Scientist: The target is a spore coat protein U/FanG domain-containing protein from Aphanizomenonaceae.

Target sequence: MSLRPFFIASSLILSPLAAIGFGSAAFAQATSTSNIPLGITVPARATINAVATSQAANLENAIQFSQVGLQYAKIADFTVSTNVTTATLTTTSTNAGALKNSNNDTIPYKIAVSLDGSLTQPFEYKTLENYSFPFGNNSNLDLHIEINNTGSIKAGTYSDTLTLTLSAGS

Starting minibinder: GIFAKPREFRDGDNEYAINFIYHIEPDGTVRVRARKFLVKRDADGDRSYRLLRERDVDPDDVDDVR

Modelled complex:
Amino acid sequence: MSLRPFFIASSLILSPLAAIGFGSAAFAQATSTSNIPLGITVPARATINAVATSQAANLENAIQFSQVGLQYAKIADFTVSTNVTTATLTTTSTNAGALKNSNNDTIPYKIAVSLDGSLTQPFEYKTLENYSFPFGNNSNLDLHIEINNTGSIKAGTYSDTLTLTLSAGS
Amino acid sequence: GIFAKPREFRDGDNEYAINFIYHIEPDGTVRVRARKFLVKRDADGDRSYRLLRERDVDPDDVDDVR
Repeated sequence: MSLRPFFIASSLILSPLAAIGFGSAAFAQATSTSNIPLGITVPARATINAVATSQAANLENAIQFSQVGLQYAKIADFTVSTNVTTATLTTTSTNAGALKNSNNDTIPYKIAVSLDGSLTQPFEYKTLENYSFPFGNNSNLDLHIEINNTGSIKAGTYSDTLTLTLSAGS
Repeated sequence: GIFAKPREFRDGDNEYAINFIYHIEPDGTVRVRARKFLVKRDADGDRSYRLLRERDVDPDDVDDVR
């Protein structure tokens, strides 16, 4: 009984040098794997920050209503930030793209989003559209309005409320 | 339509901008639309515009449009 324990303990001679040699061979034949699943969920986010210009509420100061024809004004600065591949900006308004007075007379308008305050995007002003924005920060965005002064616009106080909604949809 | 960088200039007391819109027809013909604006700025520096005229322009004459 005691000789067997000493023989097993005497494998220490094999353990220092021969266990390195023998242990390396035994370890090279056998592997042991343990998998640790890792995961994280990052919530979708979309943020818009818009600041109206003073022209937006006072379009008579920007639009020359004594002059017939197409007229334009910058009405907001804004930024868009998202962590999804494509965020959608939805534009809606209370009066469906028209300024309205108390008699329900209307002044239809179109809008455009432009980069750096240019007229390059879109090429044409359009009634309330959706816009797409890529992953990351989109700064220096301008919102512009187009109004056609037909020369037949009735007097009155006209208003509308334009709503900008950014969605990080699926 | 391809929107070129606007040509901006002053003439007297007025500021102007001209936008050039290039359109390639199905047969490969290039058509250029020039849109001239009177530019105004408010006290905050925000721009407003009035379309003065627009017309088709020969692509070879674009540099001469004012």

Colleague: All the structures and outcomes here are computed predictions about the interface, not measurements.

Scientist: Good or bad for binding: lysine in place of the binder's Arg33, which has no steady contact with the target?

Colleague: Neither, by the prediction. Lysine makes no lasting contact either, and the starting design remains the incumbent, the best so far, on which each change is made.

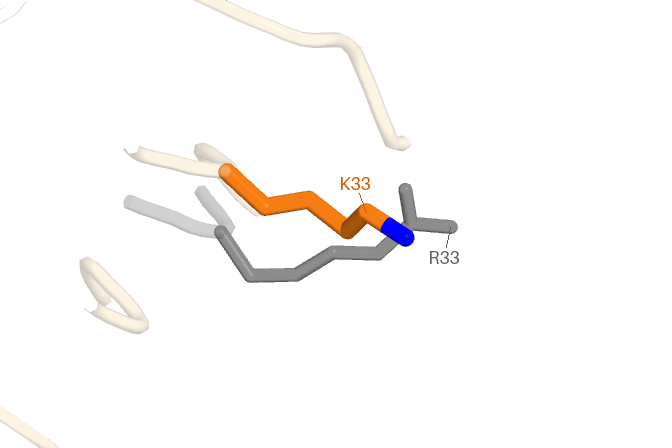
Lysine in place of Arg33, with the old side chain gray and the new orange; target residues, blue in close-ups, are too distant to appear. Each close-up shows one of several predicted models, with close polar atoms joined by dashes; only those that persist from model to model count as bonds in the text.

Scientist: Binder Leu51 rests against target Leu70, and their backbones hydrogen-bond. Which way does affinity move with isoleucine in its place?

Colleague: Predicted affinity stays put, so leucine remains. Isoleucine lies against target Tyr72 instead. Binder Tyr49 gains hydrogen bonds to target Tyr125 and His144, while binder Arg35 loses its bond to Tyr72, perhaps an even trade.

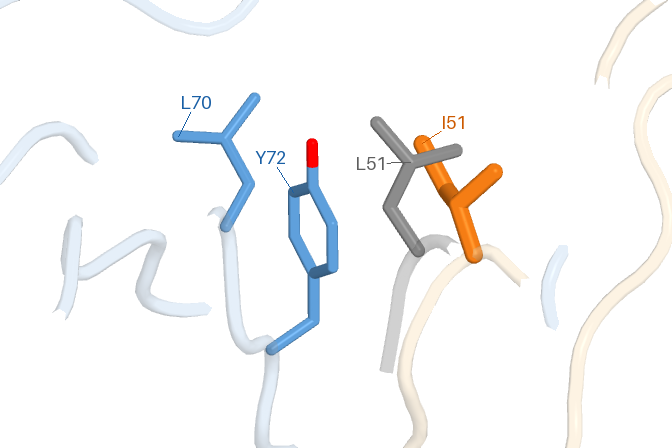
Isoleucine in place of Leu51, with target Leu70 and Tyr72.

Scientist: Binder Ser48 hydrogen-bonds to the backbone of target Ala62 and touches both Ala62 and Ala73. What is expected of lysine in its place?

Colleague: Binding is likely much impaired relative to the incumbent. The binder can't be placed with confidence, which suggests that a long, charged side chain doesn't fit here.

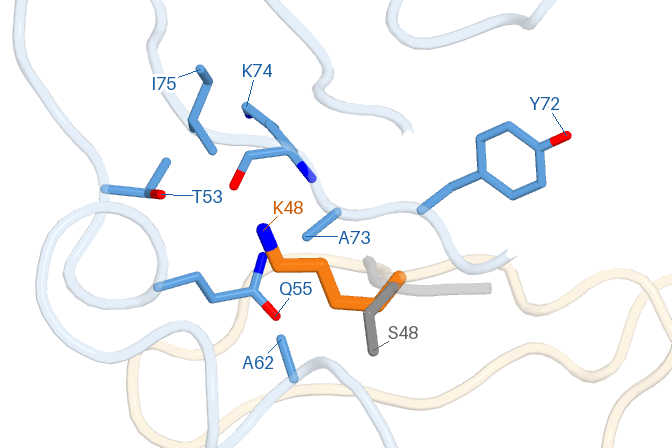
Lysine in place of Ser48, laid onto the earlier pose, with target residues including Ala62, Tyr72 and Ala73.

Scientist: Binder Asp46 touches target Thr53 and forms a salt bridge with Lys74, near the like charge of target Asp77. Predict the consequence of tyrosine in its place.

Colleague: Probably far weaker engagement. No reliable binding arrangement emerges, possibly because the bulky ring is hard to accommodate.

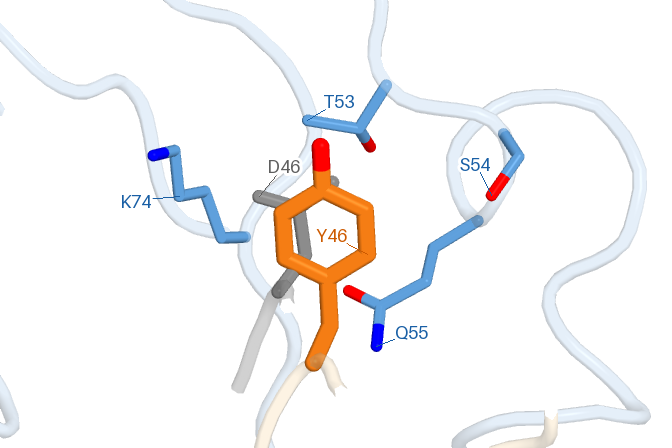
Tyrosine in place of Asp46, with target Thr53, Ser54, Gln55 and Lys74.

Scientist: Is glycine in place of Leu51, the partner of target Leu70, good or bad?

Colleague: Very bad, the prediction says, and the binder's position becomes uncertain. Glycine removes the hydrophobic side chain and may loosen the strand that pairs with the target.

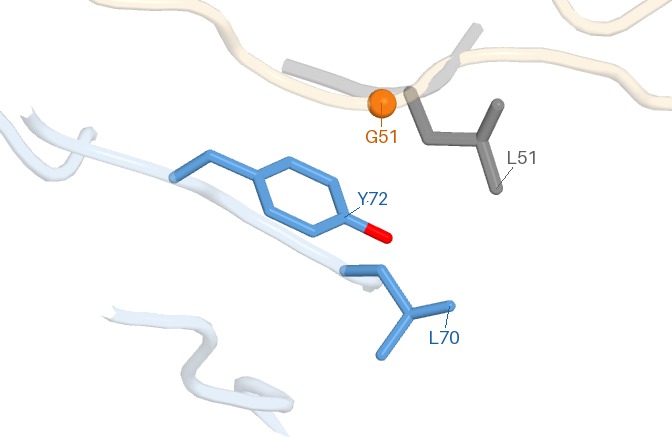
Glycine in place of Leu51, laid onto the earlier pose, with target Leu70 and Tyr72.

Scientist: Binder Pro6 has no consistent target contact. Where does affinity go with alanine in its place?

Colleague: Upward in the model, making this the incumbent. Alanine touches target Leu119. Binder Ile2 and Ala4 take over from Phe3 against target Phe123, and binder Asn19 hydrogen-bonds to the backbone of target Gln121. Proline suits strands poorly, so removing it may let the first strand settle against this target loop.

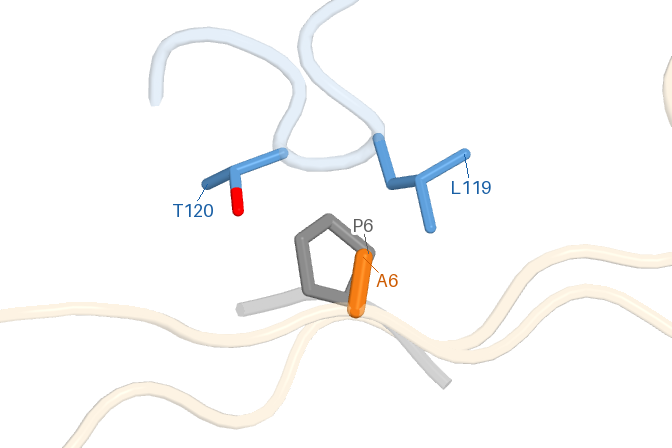
Alanine in place of Pro6, with target Leu119 and Thr120.

Scientist: What should we expect from tyrosine in place of Phe37, which lies against target Tyr72 and Gln121?

Colleague: Likely comparable binding, so phenylalanine stays. The ring keeps both partners, and the hydroxyl apparently adds little.

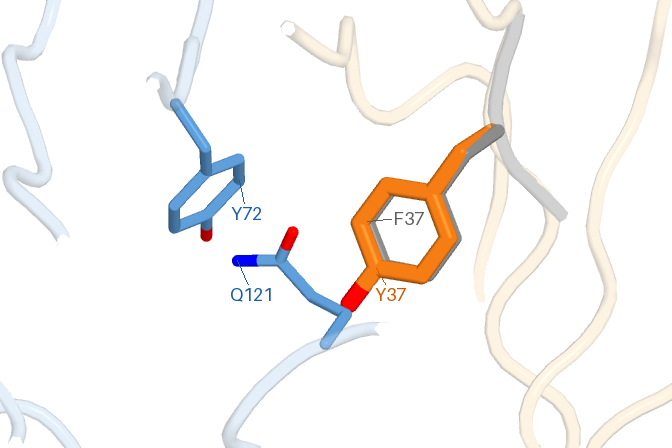
Tyrosine in place of Phe37, with target Tyr72 and Gln121.

Scientist: Predict the effect of glutamate in place of Ala6, which touches target Leu119.

Colleague: Probably no change in engagement, and alanine stays. Glutamate hydrogen-bonds to the target's Ser118 and Leu119 backbone and touches its Thr120. Binder Asn19 loses its bond to target Gln121, which may cancel those gains.

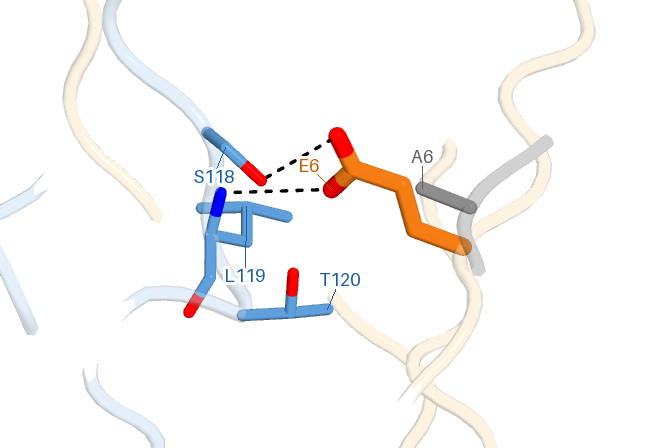
Glutamate in place of Ala6, with target Ser118, Leu119 and Thr120.

Scientist: Good or bad: lysine in place of Leu51, against target Leu70?

Colleague: Predicted to be very bad, with no dependable pose. Since isoleucine is tolerated and glycine isn't, this position seems to need hydrophobic bulk.

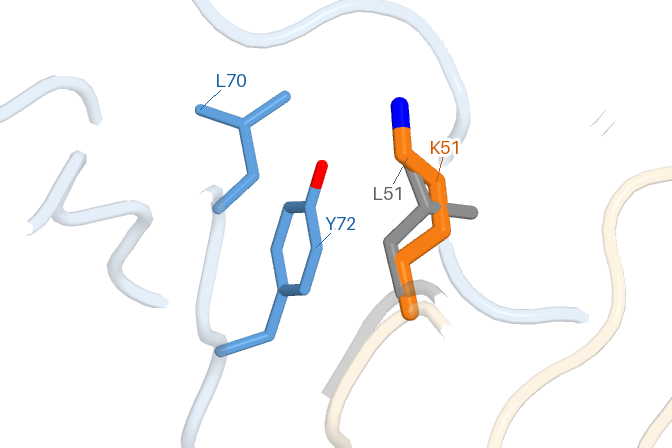
Lysine in place of Leu51, with target Leu70 and Tyr72.

Scientist: Which direction does affinity take with phenylalanine in place of Ala6, next to target Leu119?

Colleague: Downward, as modelled. The ring still touches Leu119, but binder Phe37 and Tyr49 shift from target Gln121 to Leu119. Its bulk may disturb the neighbouring packing.

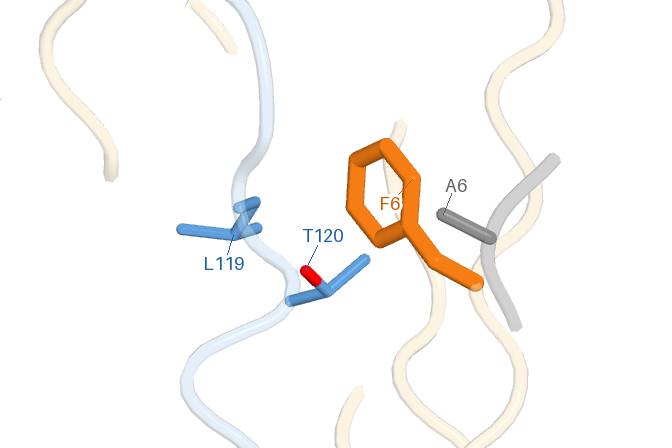
Phenylalanine in place of Ala6, with target Leu119 and Thr120.

Scientist: Give the expected outcome of glycine in place of Ser48, which contacts target Ala62 and Ala73.

Colleague: Likely much poorer binding than the incumbent's. The model finds no convincing placement. With lysine also faring badly, the site may need both serine's small size and its hydroxyl.

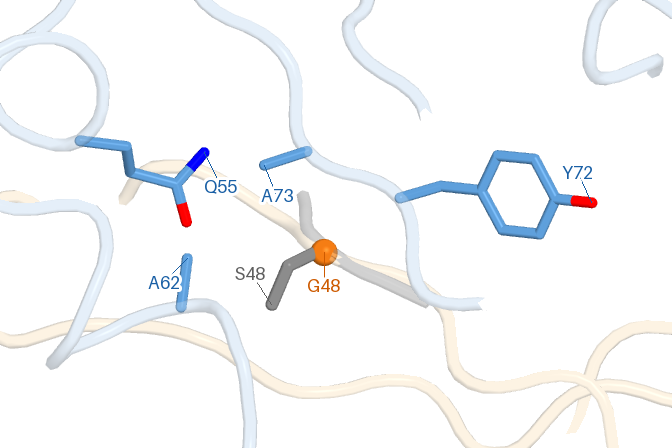
Glycine in place of Ser48, laid onto the earlier pose, with target Gln55, Ala62, Tyr72 and Ala73.

Scientist: Binder Lys40 leans on target Gln64. What does arginine in its place do to engagement?

Colleague: It is predicted to strengthen it, and this becomes the incumbent. Arginine keeps that contact and hydrogen-bonds to the backbone of target Ala62, plausibly through its longer reach and extra donors. Binder Ala6 also gains contact with target Thr120, and binder Arg47 with target Leu119.

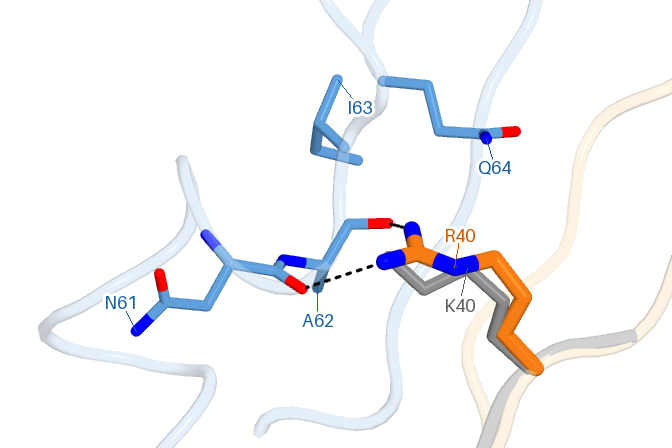
Arginine in place of Lys40, with target Asn61, Ala62, Ile63 and Gln64.

Scientist: Binder Asp46 still sits by target Thr53, Lys74 and Asp77. Is leucine in its place good or bad?

Colleague: Good, by the prediction, and it is carried forward. Leucine lies against target Gln55 and hydrogen-bonds to it through its own backbone. Binder Asp42 switches its bond from target Ser54 to Gln55, while binder Arg47 loses its backbone bonds to target Gln55 and Lys74. New packing and less repulsion from Asp77 may outweigh the lost salt bridge, with leucine fitting where the larger tyrosine doesn't.

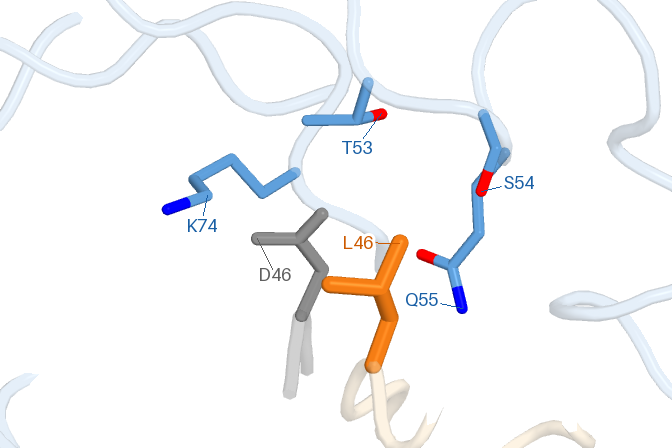
Leucine in place of Asp46, with target Thr53, Ser54, Gln55 and Lys74.

Scientist: How does affinity move with phenylalanine in place of Asp42, now hydrogen-bonded to target Gln55?

Colleague: Computed affinity holds about level, so aspartate stays. The ring meets target Asn61, and binder Leu46 touches target Thr53, perhaps compensating for the lost bond.

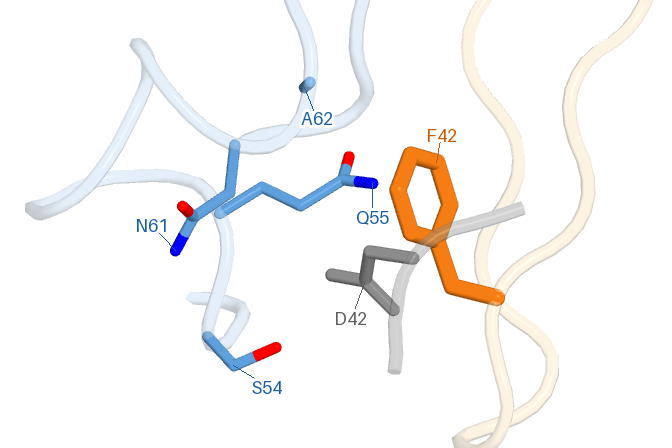
Phenylalanine in place of Asp42, with target Ser54, Gln55, Asn61 and Ala62.

Scientist: What is the outlook for phenylalanine in place of Ile21, which touches target Phe123?

Colleague: Binding is expected to improve, giving a new incumbent. The ring spans target Pro122 and Phe123, probably covering more hydrophobic surface. Binder His23 joins it on Phe123, binder Ala4 moves from there to target Thr120, and binder Arg35 shifts its hydrogen bond from target Tyr72 to the Phe123 backbone.

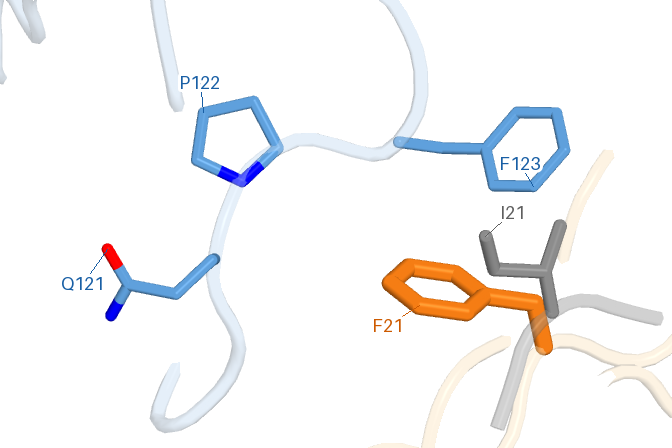
Phenylalanine in place of Ile21, with target Gln121, Pro122 and Phe123.

Scientist: Binder Asn19 touches target Thr120 and bonds to the Gln121 backbone. Predict the consequence of histidine in its place.

Colleague: Probably far weaker engagement. Histidine holds no steady contact, suggesting that its ring can't reproduce the amide's hydrogen-bond geometry.

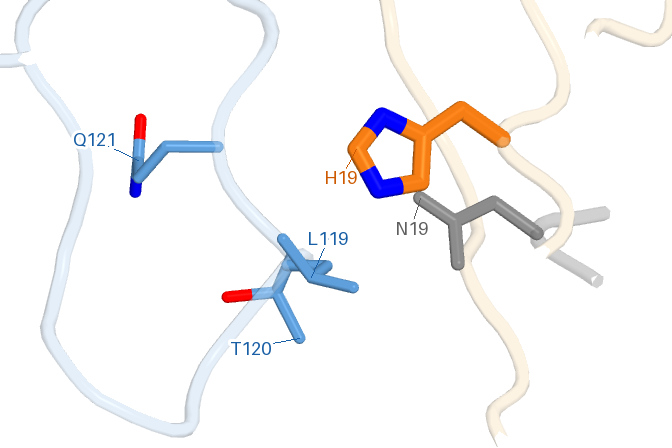
Histidine in place of Asn19, with target Leu119, Thr120 and Gln121.

Scientist: Good or bad: isoleucine in place of Arg47, which now only grazes target Gln55?

Colleague: Very bad for predicted binding. Yet isoleucine makes backbone bonds to target Gln55 and Lys74 and touches Lys74 and Leu119, while binder Arg40, Leu46 and Ser48 also gain contacts. Binder Ala4, Ala6 and Asn19 lose their packing against target Leu119 and Thr120. That may matter more, but the contacts don't fully explain so large a drop.

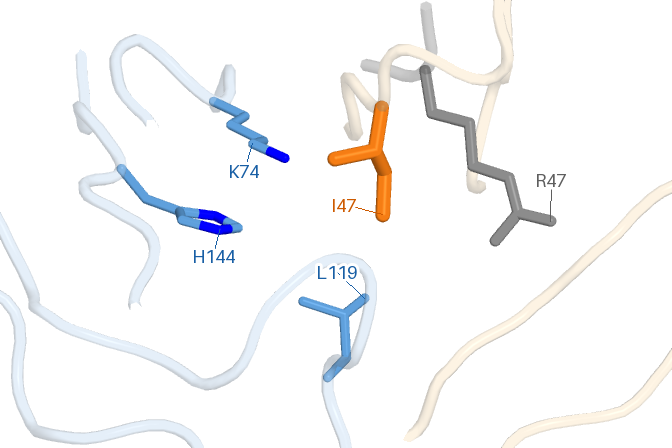
Isoleucine in place of Arg47, with target Lys74, Leu119 and His144.

Scientist: Which design is best overall?

Colleague: The one with alanine in place of Pro6, phenylalanine in place of Ile21, arginine in place of Lys40 and leucine in place of Asp46. It is predicted to be far better than the start, with a confidently modelled interface.

Final sequence: GIFAKAREFRDGDNEYAINFFYHIEPDGTVRVRARKFLVRRDADGLRSYRLLRERDVDPDDVDDVR

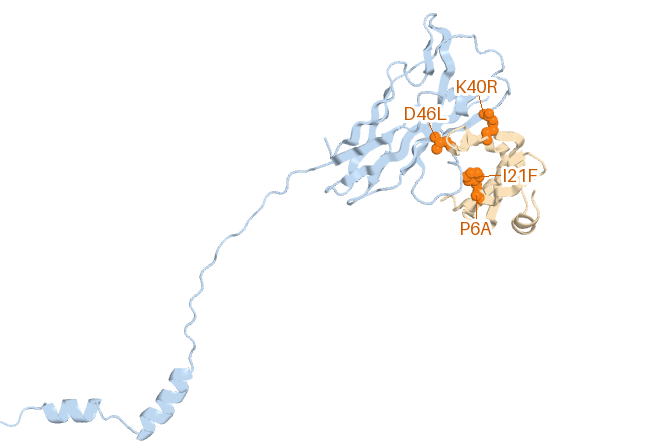
The final complex, with the target pale blue, the binder pale orange and the changed side chains as orange spheres.

Scientist: What does this target want from a binder?

Colleague: The predictions favor a binder strand that pairs backbones with the target, Tyr49 with target Tyr72 and Leu51 with target Leu70. Along that strand they prefer hydrophobic bulk at 51, serine at 48 for the backbone of target Ala62, and leucine at 46 against target Gln55. On the neighbouring strand they favor an aromatic ring at 37, against target Tyr72 and Gln121, and arginine at 40, beside target Gln64.

They also favor covering the target loop from Leu119 to Phe123, using the binder's alanine at 6 (glutamate does about as well), asparagine's amide at 19 and phenylalanine's ring at 21.

They argue against glycine or lysine at binder positions 48 and 51, tyrosine at 46, proline or phenylalanine at 6, histidine at 19 and, despite its added contacts, isoleucine at 47.